The target is a tetratricopeptide repeat protein from Candidatus Microthrix sp.

Target sequence: MCHPPSEGVGKRPRQPHPPPALGIGLGSLGDDYRDQGNLADAVGAHTESVTHYRRVLESDPDNPTYLRDLGIGLGSLGNDYRGQGNLADAVGAHTESVTHRRRVLESDPDNQRWISELDRALQKLTDLRGTNEN

Starting minibinder sequence: MSVFDADAFREADSPDQAVQLWHEALHRYQEVSASPSDASSAERREAHRLLLQSLKVLEKVEKEEARERRRRR

Here is the predicted structure of the unmutated complex.
């Protein structure tokens, strides 16, 4: 078998872009684990969701829906890390979430829902900084 | 609520100060948006501009904090 179908030479093929719905499914799975108190598996699922949304975002890097989905996933991951007492990683995840949510809002600055979401993300980060400085 | 000035935005250099400016700008924006009988769309546009300016301050402080975190690792 010298020539596998459509892949050409023996190097690893480029992975297809995963569909956006897979990121939502992984996020929901992480939320279920969190609701069960299983923070380790919540972190795993939310990390995979974030990784997925980064790949989706590569297809349209300024897409506000993809940026918002990534920001949501990072916020969930930050909450999981905080629940584990891993405050450094919680700060990191929430900081990145704020960055993406700020870009989402810049695309439609009158969007009241996105204003509220950014404000909530900032509050999470402020709360962590207060805890981290104690 | 108050008149914002460029000194407050320029002088903010900590995460807490940046978030405080965001909250003040957001509060003002919500206030002018809740008054539909006010004829001043210019006031609404200015409040919104200040909200966006507070986002730039947040970005500046975020970048500085990230730089500090990398130095500590």
């Amino acid at each position: 078998m010298c020539h596998p179908p459509s892949e050409g030479v023996g190097k690893r093929p480029r992975q297809p872009h995963p569909p956006p719905a897979l990121g939502i499914g992984l996020g929901s799975l992480g939320d279920d684990y969190r609701d069960q108190g299983n923070l380790a598996d919540a972190v795993g699922a939310h990390t995979e969701s974030v990784t997925h949304y980064r790949r989706v975002l590569e297809s349209d890097p300024d897409n506000p829906t993809y940026l918002r989905d990534l920001g949501i996933g990072l916020g969930s991951l930050g909450n999981d890390y905080r629940g584990q007492g891993n405050l450094a990683d919680a700060v990191g995840a929430h900081t990145e979430s704020v960055t993406h949510r700020r870009r989402v809002l810049e695309s439609d600055p009158d969007n009241q829902r996105w204003i509220s979401e950014l404000d909530r993300a900032l509050q999470k980060l402020t709360d962590l900084r207060g805890t981290n400085e104690n | 609520m108050s008149v914002f000035d460029a000194d407050a935005f320029r002088e903010a250099d900590s995460p807490d100060q940046a978030v405080q400016l965001w909250h003040e700008a957001l509060h003002r924006y919500q206030e002018v948006s809740a008054s539909p009988s006010d004829a001043s769309s210019a006031e609404r546009r200015e409040a919104h501009r200040l909200l966006l300016q507070s986002l730039k301050v947040l970005e500046k402080v975020e970048k500085e904090e990230a730089r500090e975190r990398r130095r500590r690792r």

All structures and binding changes described here are computed predictions, not experimental observations.

The first design carries p.Leu51Ile, p.Leu58Gln, p.Glu59Arg and p.Glu62Val in helix 3 of the binder, and is inferior by the score to the starting sequence, which remains the baseline. The substitutions remove two negative charges and add a positive one. Neither binder is placed reliably on the target, so contacts cannot explain the difference.

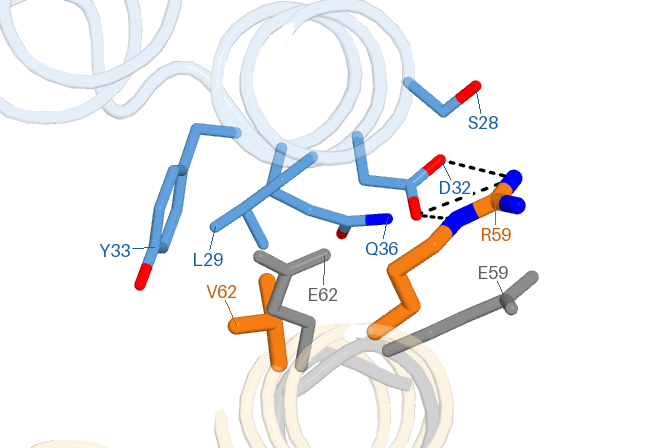
Binder substitutions p.Glu59Arg and p.Glu62Val near target Leu29, Asp32 and Tyr33, with the old binder laid onto the new pose, old side chains gray, new ones orange and target residues blue. Dashes in these pictures mark polar contacts in a single prediction; a bond that most other predictions lack is treated as absent in the text.

With p.Asp16Gly and p.His23Phe in helix 2 and p.Glu65Lys and p.Arg69Glu in helix 3, the modelled interaction gets weaker. Glycine tends to loosen a helix, and two charges are reversed, but the binding geometry is too uncertain to identify a cause.

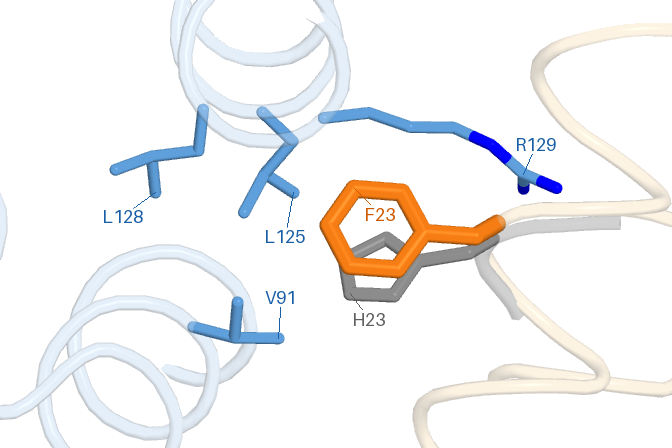
Binder p.His23Phe near target Val91, Leu125 and Leu128, with the old binder laid onto the new pose.

Combining p.Leu58Val, p.Glu62Lys and p.Glu65Gln gives a design that is predicted to bind more weakly. Helix 3 becomes more positive and loses a little hydrophobic bulk, and the binder still has no dependable placement.

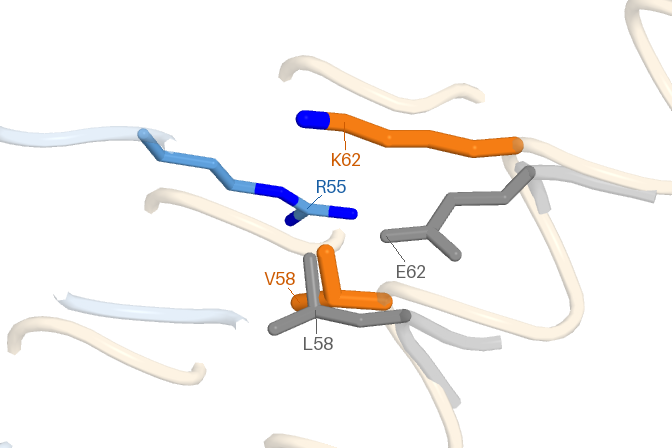
Binder p.Glu62Lys and p.Leu58Val with target Arg55, the old binder superposed on the new pose.

The substitutions p.Pro15Glu and p.Trp22Arg in helix 2, with p.Glu65Arg in helix 3, are inferior by the score. Trading tryptophan for arginine gives up a large surface suited to burial, although no trustworthy contacts tie the result to that loss.

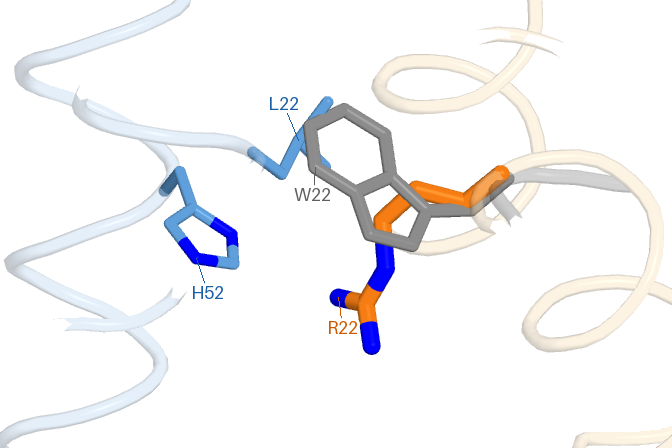
Binder p.Trp22Arg near target Leu22 and His52, the old binder superposed on the new pose.

On its own, p.Leu58Arg makes the modelled interaction weaker. A hydrophobic side chain in helix 3 becomes long and charged, but the uncertain geometry leaves the reason open. The starting sequence is still the baseline.

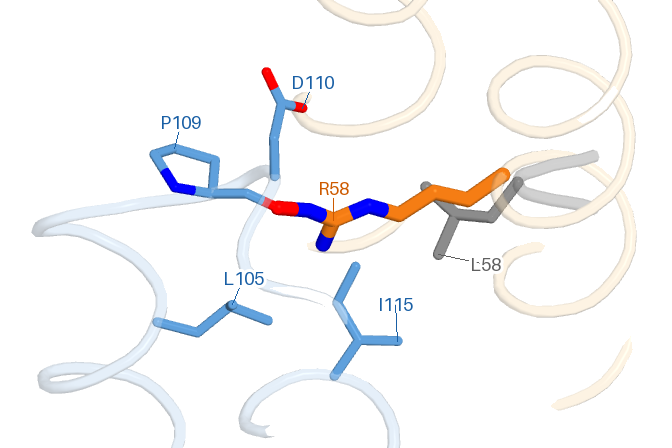
Binder p.Leu58Arg near target Leu105, Pro109, Asp110 and Ile115, with the old binder laid onto the new pose.

With p.Val19Ile and p.His23Gln in helix 2 and p.Glu64Arg in helix 3, the modelled interface improves. The binder now takes a well-defined position, in which its Ile19 rests against target Leu122 and Leu125. Its Gln23 only grazes target Asp119, Gln123 and Thr126, and Arg64 has no lasting partner on the target. The extra carbon of isoleucine plausibly helps it reach the two leucines, though its effect is not isolated. All three substitutions enter the baseline.

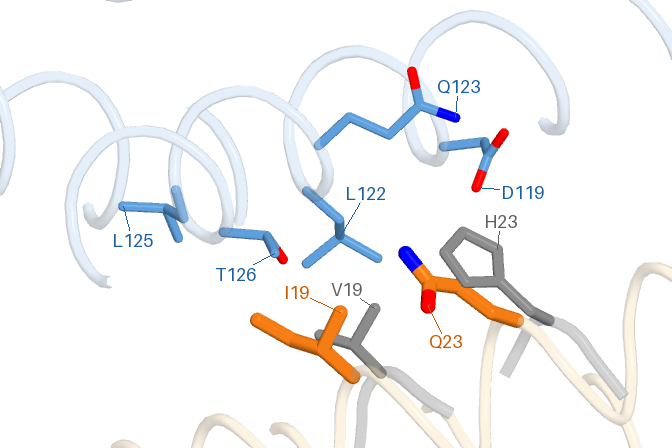
Binder p.Val19Ile and p.His23Gln with target Asp119, Leu122, Gln123, Leu125 and Thr126.

The helix 3 substitution p.Leu55Phe yields a design predicted to bind far more weakly. In the baseline, binder Leu55 lies against target Arg102, Leu105 and Leu118, whereas with phenylalanine the placement becomes unreliable. Both side chains are hydrophobic, which suggests that shape matters here and that a rigid ring fits poorly where a branched chain sits.

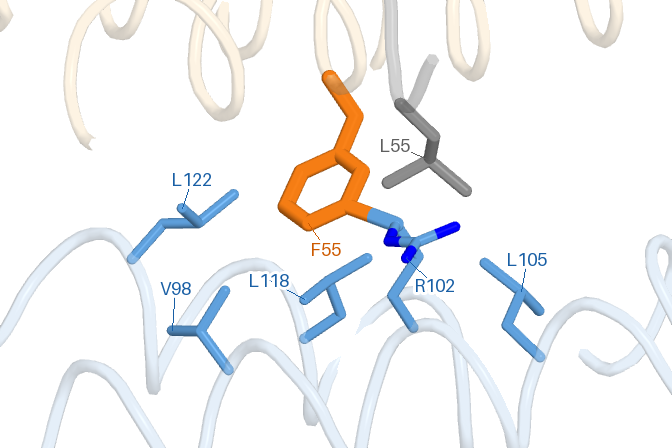
Binder p.Leu55Phe among target Val98, Arg102, Leu105, Leu118 and Leu122.

One turn along the helix, p.Glu59Tyr makes the modelled interface deteriorate sharply. Binder Glu59 leans on target Arg102 but also lies near the like charge of target Glu106. Tyrosine removes that repulsion, yet the complex loses its defined arrangement, perhaps because the ring is too bulky for this spot.

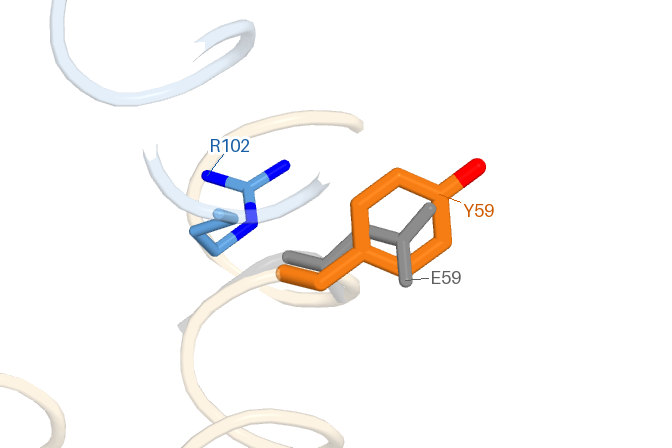
Binder p.Glu59Tyr beside target Arg102, with the variant laid onto the earlier pose.

The design with p.Tyr29Gln in helix 2 and p.Arg69Ala in helix 3 is superior by the score and becomes the baseline. The hydrogen bond from binder Tyr29 to target Gln112 gives way to glancing contact with Gln112 and Ile115, while position 69 has no steady contact before or after. Elsewhere, binder Glu62 gains a hydrogen bond to target Thr99, and binder Pro15 no longer packs against target Arg129. The benefit may come from a small resettling of the binder, which cannot be assigned to either substitution.

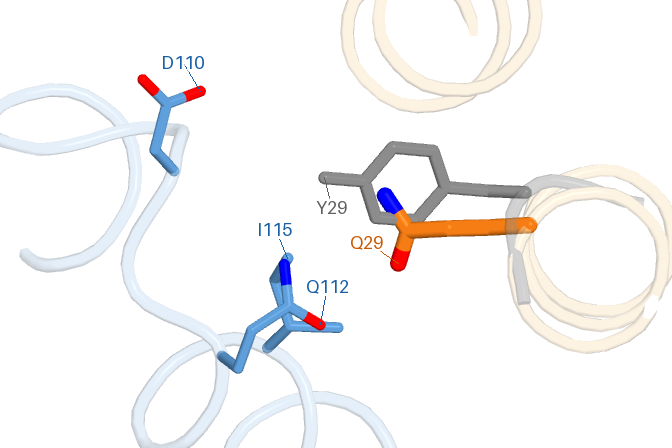
Binder p.Tyr29Gln near target Asp110, Gln112 and Ile115.

When p.His48Asn, p.Leu51Phe and p.Leu52Tyr are made together in helix 3, the modelled interaction gets much weaker. In the baseline, His48 lies against target Pro109 and Asp110 and hydrogen-bonds to the latter, Leu51 meets target Ile115, and Leu52 meets Pro109. The variant has no reliable placement. Asparagine may fall short of the aspartate, or the two new rings may crowd the surface around this target loop.

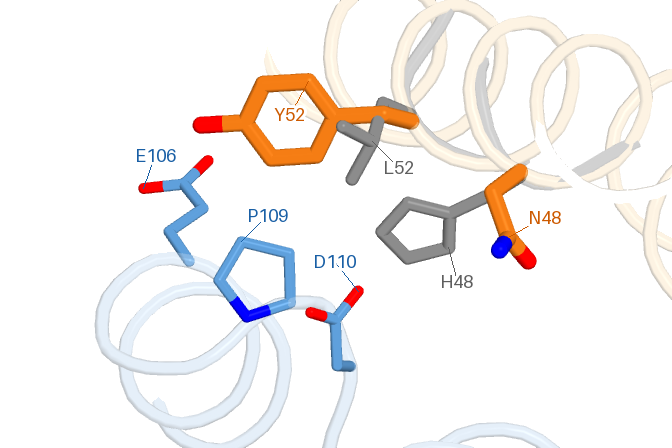
Binder p.Leu52Tyr and p.His48Asn near target Glu106, Pro109 and Asp110, superposed on the earlier pose.

Pairing p.Gln23Phe with p.Glu62Lys is greatly inferior by the score. Binder Gln23 only brushes target Thr126, but Glu62 packs against and hydrogen-bonds to target Thr99 and forms a salt bridge with target Arg102. Lysine would bring a positive charge to that arginine. This could explain why the binder no longer settles in place, though the phenylalanine may contribute.

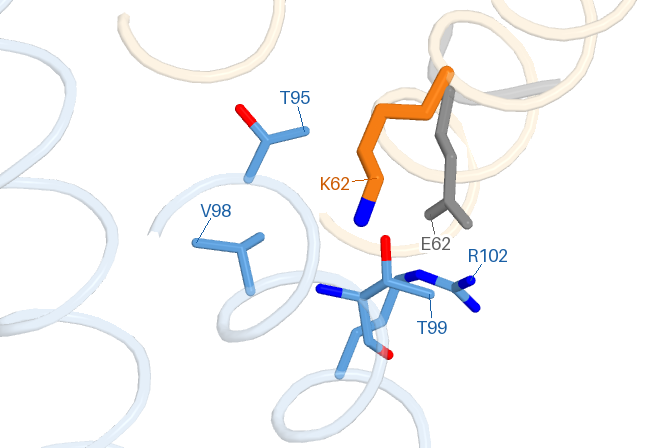
Binder p.Glu62Lys near target Thr95, Thr99 and Arg102, superposed on the earlier pose.

A design bearing p.Leu52Pro and p.Glu62Ile is predicted to bind much more weakly, and its position is uncertain. Proline replaces the leucine that touches target Pro109 and is liable to distort helix 3. Isoleucine can offer neither the hydrogen bond to target Thr99 nor the salt bridge to target Arg102. Either change could be costly.

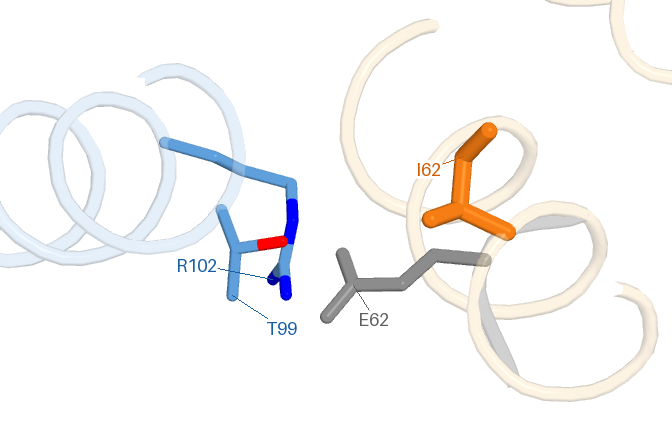
Binder p.Glu62Ile beside target Thr99 and Arg102, laid onto the earlier pose.

With p.Asp16Val, p.Leu26Gly and p.Glu62Pro, the modelled interface deteriorates severely and loses definition. Binder Asp16 makes only marginal contact with target Arg129, but Leu26 in helix 2 presses against target Ile115 and Asp119, which glycine has no side chain to reach. Proline removes the polar group at position 62, and both glycine and proline may destabilize their helices.

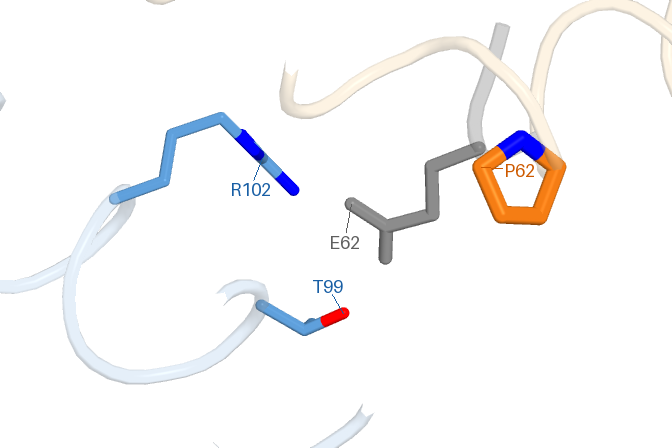
Binder p.Glu62Pro beside target Thr99 and Arg102, laid onto the earlier pose.

The single substitution p.Ile19Leu is far inferior by the score. Like isoleucine, binder Leu19 contacts target Leu122. It also reaches target Thr126, and binder Pro15 regains its packing against target Arg129, so the contacts do not explain the loss. Because the two side chains are isomers, the result suggests a sensitivity to where the chain branches. Ile19 stays in the baseline.

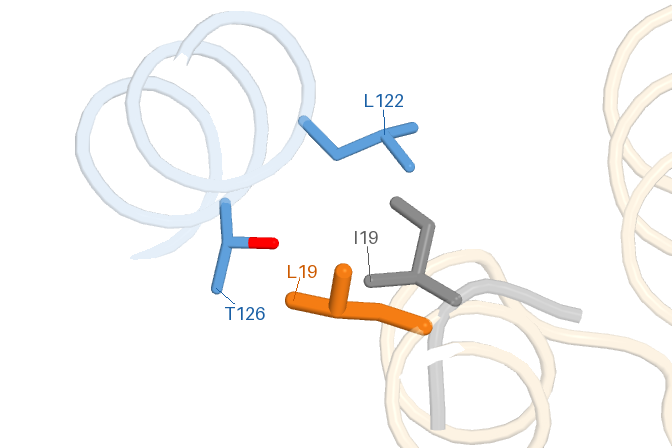
Binder p.Ile19Leu with target Leu122 and Thr126.

The design carrying p.Glu59Gly is predicted to bind more tightly and becomes the baseline. Binder Glu59 has packing and a salt bridge with target Arg102, but sits near target Glu106. Glycine scarcely touches the arginine and removes the repulsion, and binder Leu55 now packs against Glu106. Since tyrosine also removes the charge and fares badly on an earlier baseline, the likely preference is for a residue that is small as well as neutral.

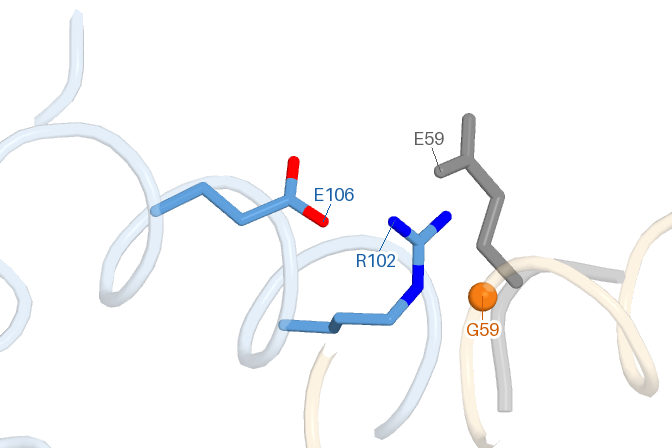
Binder p.Glu59Gly with target Arg102 and Glu106.

When p.Pro15Leu, p.Leu52Met, p.Leu58Val and p.Glu62Gln are introduced, the modelled interaction gets stronger, and all four are carried forward. Where binder Pro15 hardly reaches target Arg129, Leu15 packs against both Leu125 and Arg129. Binder Met52 keeps the contact with target Pro109 and adds Leu105, and position 58 exchanges target Leu122 for Arg102.

Binder Gln62 gives up the salt bridge but hydrogen-bonds to target Thr99, Arg102 and the backbone of Thr95, consistent with an amide's ability both to donate and to accept. Binder Glu65 also gains a salt bridge with target Arg129. Broader packing and these polar contacts may all help, but no substitution can take sole credit.

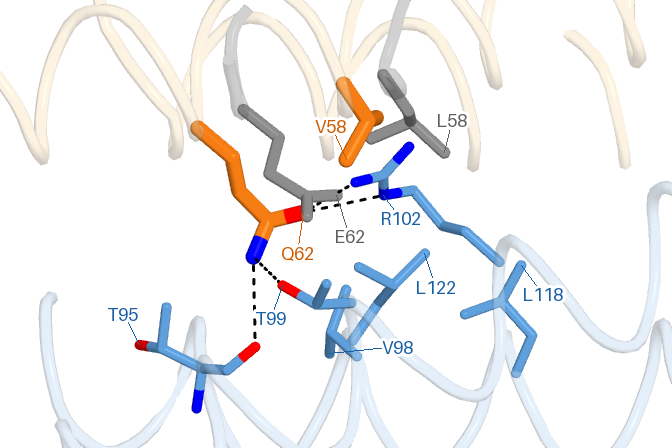
Binder p.Glu62Gln and p.Leu58Val among target Thr95, Thr99, Arg102 and Leu122.

The combination of p.Leu15Tyr, p.Leu55Met and p.Glu65Gly makes the modelled interface deteriorate greatly, leaving no credible placement. It alters the leucine that meets target Leu125 and Arg129 and the one that meets target Arg102 and Leu105, and it removes the carboxylate at position 65 that pairs with Arg129. Poorer fit and the lost salt bridge are both possible causes.

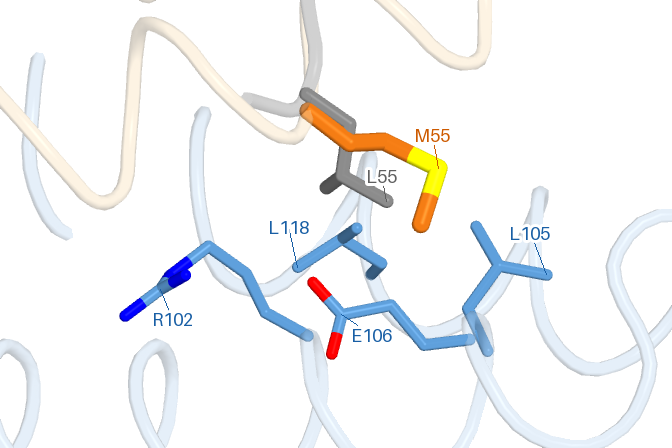
Binder p.Leu55Met near target Arg102, Leu105, Glu106 and Leu118, superposed on the earlier pose.

With p.Ile19Arg, p.Leu51Ile, p.Leu55Glu and p.Gln62Arg, the design is predicted to bind far more weakly and cannot be placed with confidence. Charges replace the hydrophobic side chains facing target Leu122 and Leu105, where burying them would probably be costly. Binder Arg62 would also face target Arg102, and the side chain against target Ile115 changes shape.

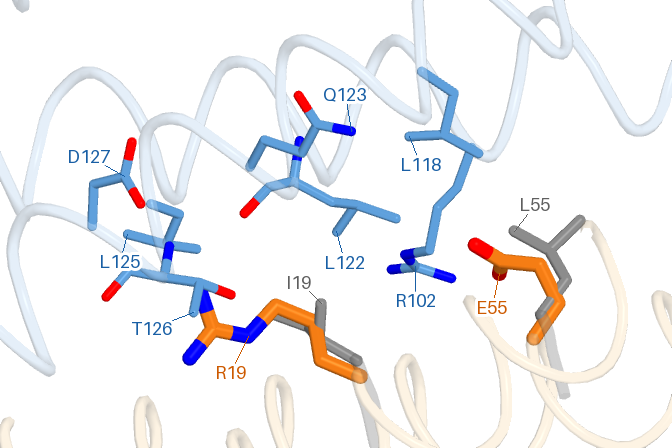
Binder p.Leu55Glu and p.Ile19Arg near target Arg102, Leu118, Leu122 and Leu125, laid onto the earlier pose.

The substitutions p.Ile19Met, p.Gln23Glu, p.Leu26His and p.Met52Glu make the modelled interaction much weaker and its geometry uncertain. Polar groups replace binder Leu26, which covers target Ile115, and Met52, which covers target Leu105 and Pro109. Binder Glu23 would add negative charge near target Asp119, and Met19 changes the shape presented to target Leu122. Lost hydrophobic packing is a reasonable inference, but the effects cannot be separated.

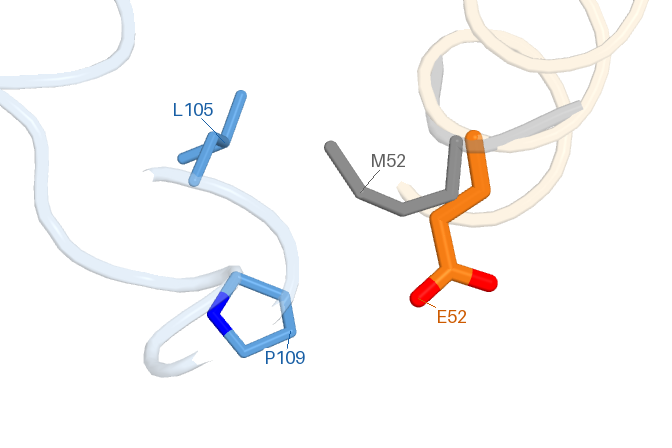
Binder p.Met52Glu beside target Leu105 and Pro109, laid onto the earlier pose.

The best design overall carries p.Pro15Leu, p.Val19Ile, p.His23Gln, p.Tyr29Gln, p.Leu52Met, p.Leu58Val, p.Glu59Gly, p.Glu62Gln, p.Glu64Arg and p.Arg69Ala. It is far superior to the start by the score, and its interface is predicted with confidence.

Final sequence: MSVFDADAFREADSLDQAIQLWQEALHRQQEVSASPSDASSAERREAHRLLMQSLKVVGKVQKREAREARRRR

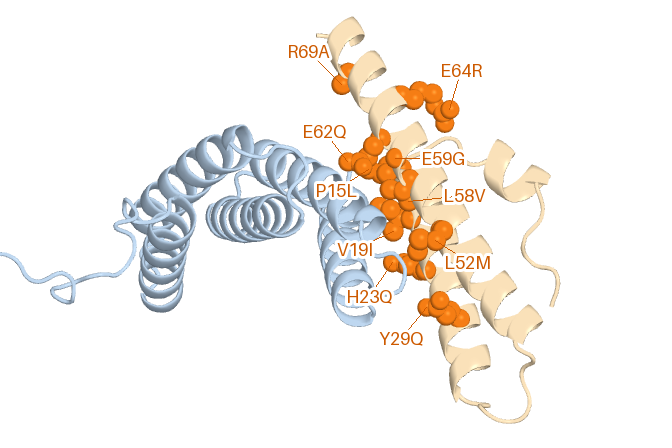
The whole final complex, with the target pale blue, the binder pale orange and side chains that differ from the start as orange spheres.

The predictions favor a binder whose helices 2 and 3 cover the hydrophobic surface formed by target Leu105, Pro109, Ile115, Leu118, Leu122 and Leu125. Binder Leu15, Ile19, Leu26, Leu51, Met52 and Leu55 supply nonpolar, nonaromatic packing. Among them, Trp22 lies against target Leu105, Ile115, Leu118 and Leu122 and hydrogen-bonds to Asp119. The clearest preferences come from single substitutions in the binder: isoleucine over leucine at 19, leucine over phenylalanine at 55, and glycine over glutamate at 59.

Around this core, the favored design supplies matching polar partners, although their individual worth is untested. Binder His48 hydrogen-bonds to target Asp110 and the backbone of Pro109, while binder Asp16 and Glu65 pair with target Arg129. Binder Gln62 hydrogen-bonds to target Thr95, Thr99 and Arg102, and Val58 packs against the same arginine.

The predictions disfavor the aromatic residues tried at binder positions 55 and 59. On the less direct evidence of combined substitutions, they also disfavor charges at 19, 52 and 55, a positive side chain at 62, and new prolines within helix 3.